Interviewer: The target is ribonuclease HI from Acidobacteriota: MTGNELERVTLVCDGSSLKDPSGPGRRAAAVAILEFRGERKIIGRYLGSMTNQQAEIMAACLGLEALKEPCRVTVISDSEYLIRTMRGEYRQRANRELWRRLKRAAAPHQVTWTWTRGHAGHPLQEKCDRAARRIARAGRVDHDELQRILERDAAPSREGPSRG

The starting nanobody, numbered sequentially, is: QVQLVESGGGLVQAGGSLRLSCAASGSTFSTYSYGWYRQAPGKERELVAAIRRGGGSTYYADSVKGRFTISRDNAKNTVYLQMNSLKPEDTAVYYCAASRLPFFERYWGQGTQVTVSS

Structure prediction before any mutation:
Amino acid sequence: MTGNELERVTLVCDGSSLKDPSGPGRRAAAVAILEFRGERKIIGRYLGSMTNQQAEIMAACLGLEALKEPCRVTVISDSEYLIRTMRGEYRQRANRELWRRLKRAAAPHQVTWTWTRGHAGHPLQEKCDRAARRIARAGRVDHDELQRILERDAAPSREGPSRG
Amino acid sequence: QVQLVESGGGLVQAGGSLRLSCAASGSTFSTYSYGWYRQAPGKERELVAAIRRGGGSTYYADSVKGRFTISRDNAKNTVYLQMNSLKPEDTAVYYCAASRLPFFERYWGQGTQVTVSS
């Protein structure tokens, strides 16, 4: 008996890269939200001058690298570049070092790469997008702000104790 | 909040067996996953075996499959690691860990030394 049944985790991730209004570079950021049985963790990082594509790869890396045990992971992103490349549908012509990092981060896990349409009202995708843009604009991570973004949507209220 | 106390380590000759115990106290025992990790001198701590929250599903590193068995006793709030056919490369400090979520930091015990002589 192998006994290798893995816990199921959802990873939603997004990257942002904005023109730097003060120079020729860019301001990029990556955000990942992990969810397991309704519990969530948000991770963000300012990336400095990276492209949108690089930020998208980094966002998946951040989420996978934060797992503390092998898992069955559904990675959800609105990046066709990220999702189709990891599905073997696009060739890896650039960003080889980042792709190696992502493959290493994914290796301990059973990963399903799932595309979702951006700005379609998916709550966690919209949270990732908002957080990534805020980090990129600020040039730094404000952890309290990330937590507030994660918690903004009200879960349906149960009006006091649900079970006593 | 979980407190973990390991026991059962010691010196054993290659081919021998040991049973490690991890007594858990604090939060509800059944809602946590438990794992045994090991760390040899100069190496990073590595997951050896885990037993999943709720259902008791198990995981084993390839290096120990077929030799080690993890189990849990809900009545005693205790997790066990049965180690058979021990090899010198199994020599390490073994740590019990408890986790409610796969992406939060774990609670750790203080560790128990296992030494396998050739």

Designer: All structures here are computer models, and their effects on binding are predicted rather than measured.

Interviewer: What does S33V+F103R do in the first trial?

Designer: The model finds it less likely to bind and cannot place it reliably. Binder S33, in CDR1, only grazes target E7, but F103, in CDR3, lies against target L34, F36, L67 and their neighbours. Arginine may suit that greasy patch poorly, though either swap could be responsible.

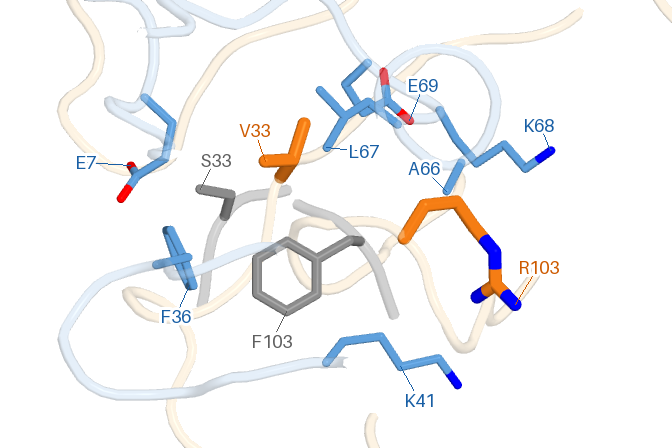
S33V+F103R near target E7, F36 and K41, with old side chains gray, new ones orange and target residues blue. Throughout, dashed lines are the polar contacts of just the one model drawn; the text counts only contacts that most of the models share.

Interviewer: And S99T, in CDR3?

Designer: It is less likely to bind, by the model, with no dependable pose. The serine only brushes target E69, so the contacts don't explain why an extra methyl matters.

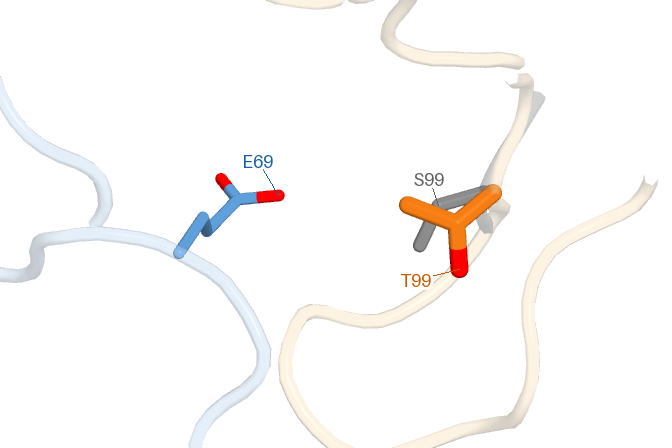
S99T beside target E69.

Interviewer: What about E105T?

Designer: Binding is predicted to be less likely, and the pose is uncertain. This CDR3 glutamate forms a salt bridge with target K68, which neutral threonine cannot replace.

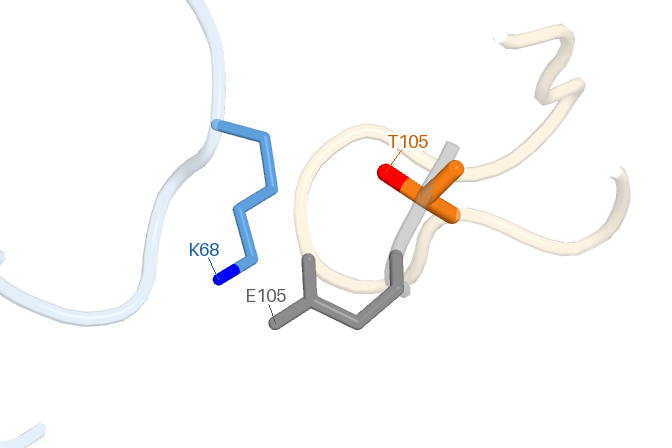
E105T beside target K68.

Interviewer: How does R53T+F104P fare?

Designer: The model rates it less likely to bind and settles on no pose. Binder R53, in CDR2, pairs with target E7 and touches F36, while binder F104 rests against target K41. Losing the charge could hurt, as could proline's constraint on CDR3.

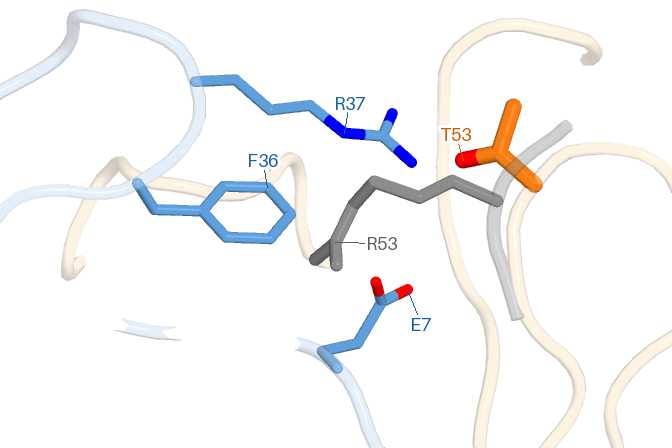
R53T, laid onto the earlier pose, near target E7, F36 and R37.

Interviewer: And R100S+F103R?

Designer: This too is less likely to bind, by the model, and lacks a trustworthy pose. It removes binder R100's salt bridge to target E39 along with the ring at 103, so the blame cannot be divided.

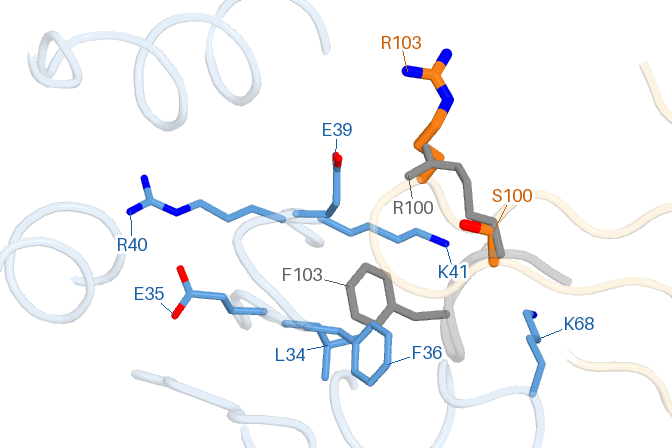
R100S+F103R, laid onto the earlier pose, near target L34, F36 and E39.

Interviewer: What happens with R52I+F103R?

Designer: Again, predicted binding is less likely, with no clear placement. Binder R52, in CDR2, leans on target E7, and isoleucine offers that acid no polar partner. F103R is a recurring suspect, but has not appeared alone.

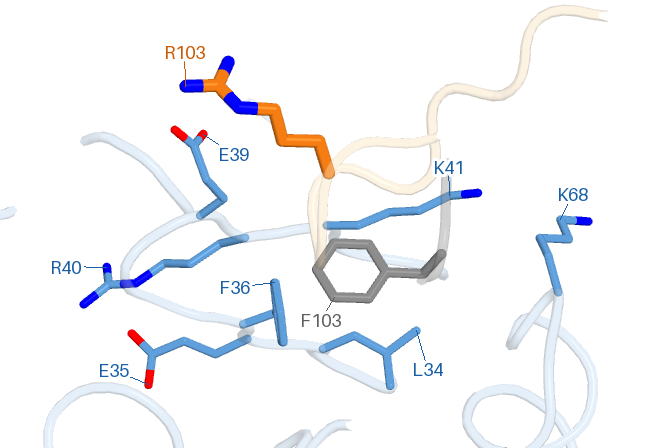
F103R, laid onto the earlier pose, near target L34, F36 and K41.

Interviewer: And R52I+P102S?

Designer: The model judges it less likely to bind and cannot position it. Binder P102, in CDR3, nestles among target V9, F36, E69 and C71, with a backbone hydrogen bond to K68. Serine is more polar and flexible, though R52I may contribute.

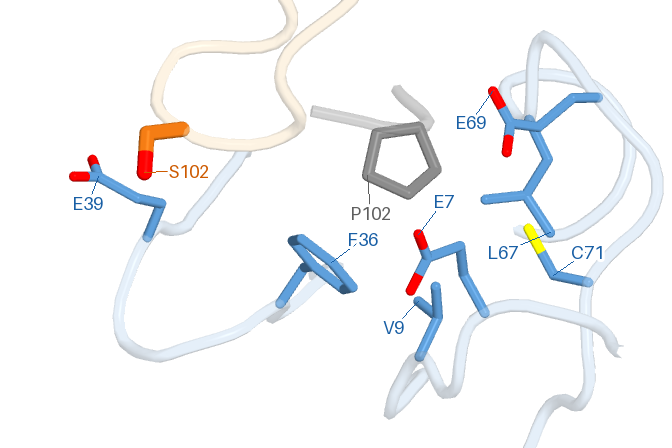
P102S, laid onto the earlier pose, near target V9, F36 and C71.

Interviewer: What about S99N+P102Q?

Designer: It is less likely to bind, by the model, with its pose unresolved. Asparagine adds bulk near target E69, while glutamine puts a polar group in proline's largely nonpolar niche. Either might interfere.

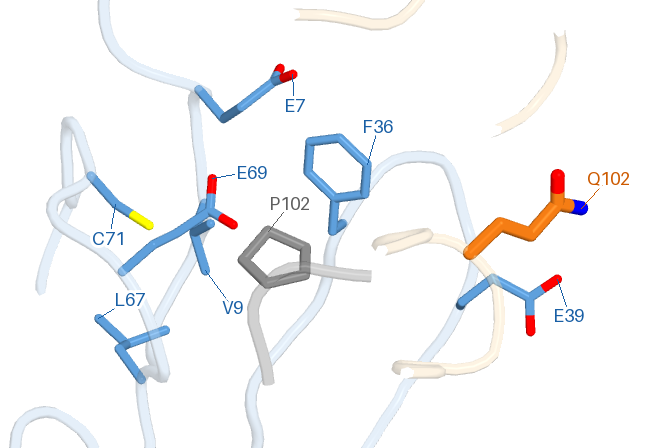
P102Q, laid onto the earlier pose, near target V9, F36 and E69.

Interviewer: And P102E alone?

Designer: Binding is predicted to be less likely, again without a credible pose. This isolates position 102: an acid probably fits badly among nonpolar residues and beside target E69. The starting sequence remains the working design.

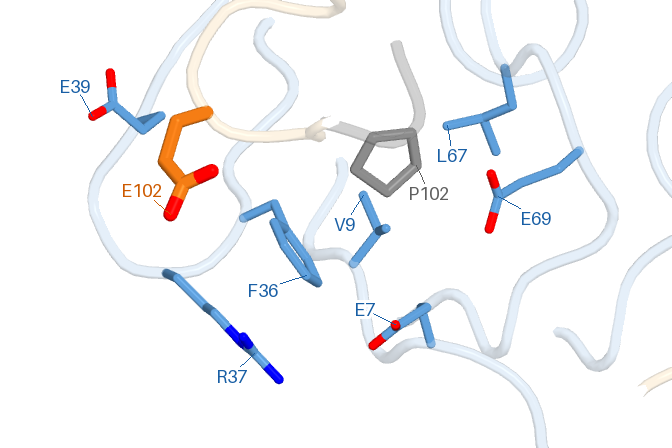
P102E, laid onto the earlier pose, near target V9, F36 and E69.

Interviewer: What does L101G do?

Designer: It is predicted to bind more tightly and becomes the working design. This CDR3 leucine touches target F36 and E39, whereas glycine only skims F36. Binder R53 switches its salt bridge from target E7 to E39, also nearing the like-charged R37, and binder F104 reaches target E39. Removing the side chain may let its neighbours settle better.

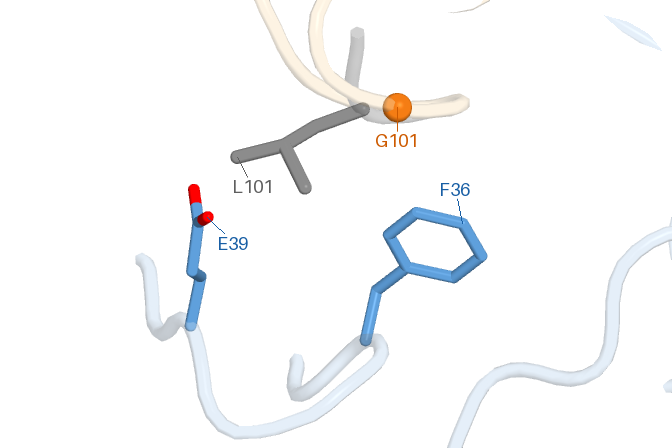
L101G beside target F36 and E39.

Interviewer: Next, F103L?

Designer: This is predicted to bind much more tightly, so it joins L101G in the working design. Phenylalanine contacts target V9, L34, E35, F36, K41 and L67, with a backbone hydrogen bond to K41. Leucine keeps just L34 and F36, but the pose shifts. Binder L47, in the framework, meets target P108, binder A50 meets target P70, and binder R53 leaves target R37. A smaller hydrophobic side chain seems to allow a better overall fit.

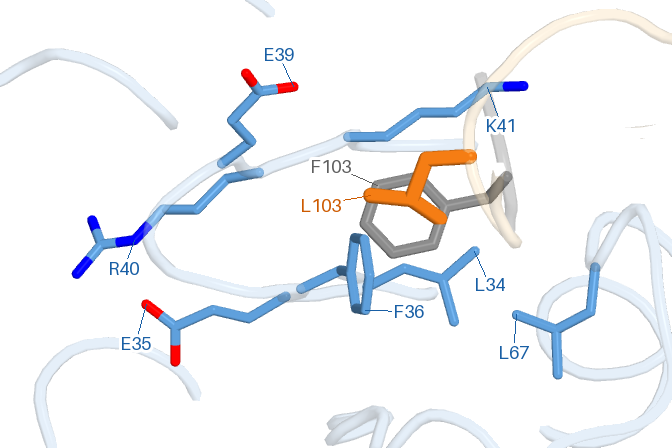
F103L near target L34, F36 and K41.

Interviewer: And S57T+L103F?

Designer: The prediction is much weaker binding. Binder 57, in CDR2, goes from brushing target N4 and L6 to touching E5. Phenylalanine regains its old contacts, but the pose moves and the target P108 and P70 contacts from the previous trial vanish. Given that trial, the returning ring is the likelier cause.

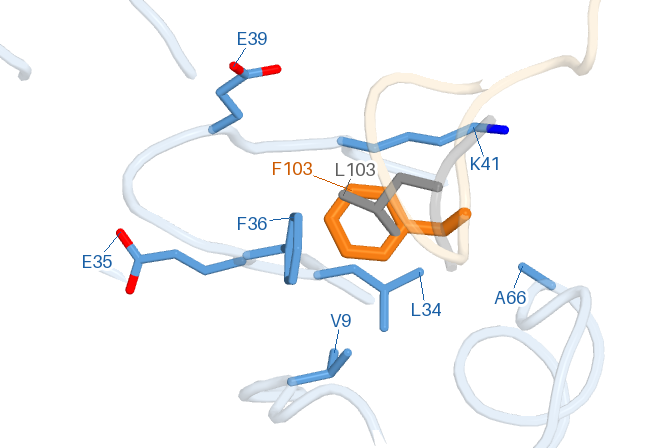
L103F near target V9, L34, F36 and K41.

Interviewer: How about E105S+R106F?

Designer: It is predicted to bind far more weakly. Binder E105 bridges to target K41 and K68, whereas serine hardly reaches K68. Binder R106, also in CDR3, lies along target K68 despite their like charges, while phenylalanine merely grazes E69. The pose shifts, breaking the same contacts with target P108 and P70. Losing the acid plausibly matters, as with E105T, but R106F may add to it.

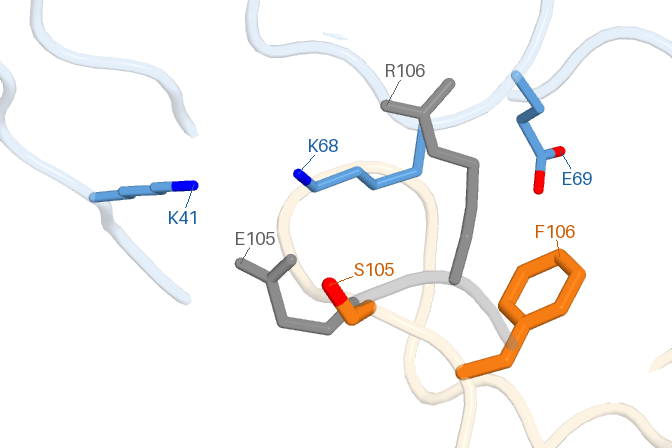
E105S+R106F near target K41, K68 and E69.

Interviewer: And R52S+F104Y?

Designer: The pair is predicted to bind more tightly, and both enter the working design. Binder R52 touches target E5 and L6 and hydrogen-bonds to E5's backbone, while serine makes only glancing contact nearby. Binder F104 scarcely touches target K68, but tyrosine, with its added hydroxyl, hydrogen-bonds to target E39. Binder S33 also gains a hydrogen bond to target E69. Neither swap can claim the gain alone.

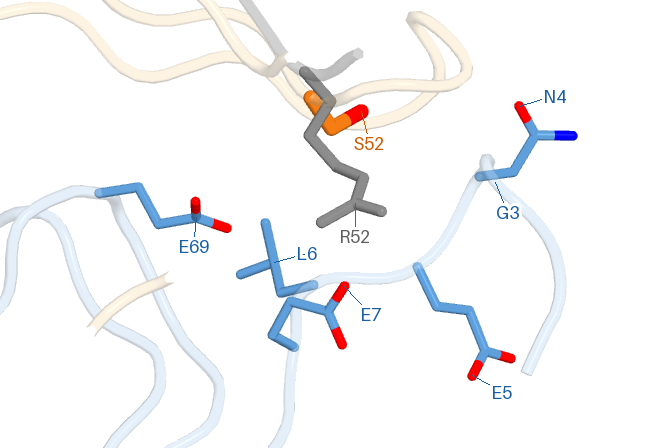
R52S near target G3, N4, E5 and L6.

Interviewer: What about G54T, in CDR2?

Designer: It is predicted to bind about as tightly, so the working design stands. Glycine's backbone hydrogen bond to target G3 gives way to threonine's hydrogen bond with target E5, apparently an even trade.

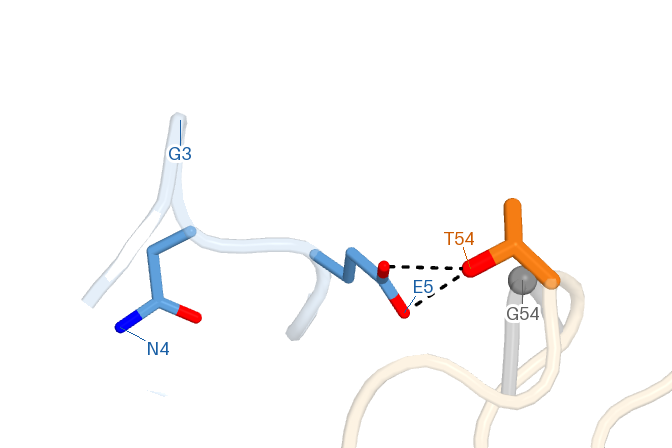
G54T near target G3, N4 and E5.

Interviewer: And G55T+P102W?

Designer: It is far less likely to bind, by the model, and no reliable pose emerges. Binder G55, in CDR2, only skirts target G3 and N4. Tryptophan probably overfills proline's niche by target V9, F36 and C71, though G55T could share the blame.

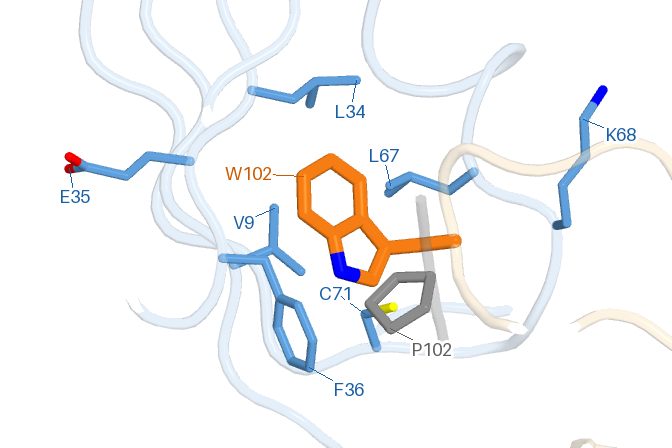
P102W near target V9, F36 and C71.

Interviewer: Which design comes out best overall?

Designer: R52S+L101G+F103L+F104Y, which has a confidently modelled interface and is predicted to bind far more tightly than the start: QVQLVESGGGLVQAGGSLRLSCAASGSTFSTYSYGWYRQAPGKERELVAAISRGGGSTYYADSVKGRFTISRDNAKNTVYLQMNSLKPEDTAVYYCAASRGPLYERYWGQGTQVTVSS

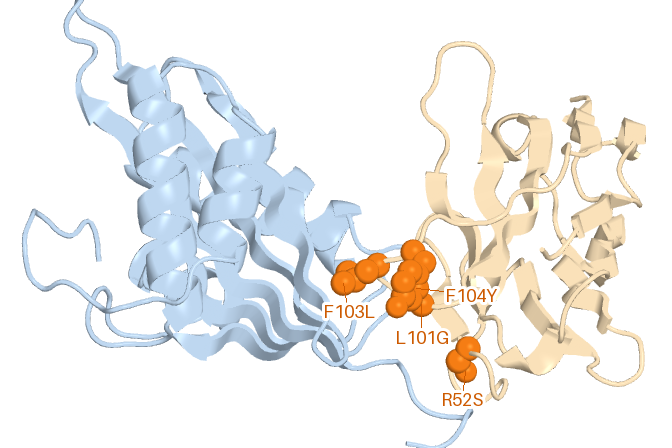
The final complex, with the target pale blue, the binder pale orange and side chains differing from the start as orange spheres.

Interviewer: So what does this target want from a binder?

Designer: The predictions favor a compact, nonpolar CDR3 tip: glycine at 101, proline at 102 against target V9, F36 and C71, and leucine at 103 against target L34 and F36. That arrangement comes with binder L47, A50 and Y59 resting on the target around P70 and P108.

Around the tip, they favor matched polar partners: binder E105 for target K68, binder R53 for target E7 and E69, and the small serines at binder 33 and 99 for target E69. Tyrosine at 104, facing target E39, is supported only together with serine at 52.

They argue against removing the acid at 105, replacing the proline at 102, enlarging 99, or putting phenylalanine, and probably arginine, at 103. Modelled binding here seems to depend more on how the whole nanobody sits than on how much any one side chain touches.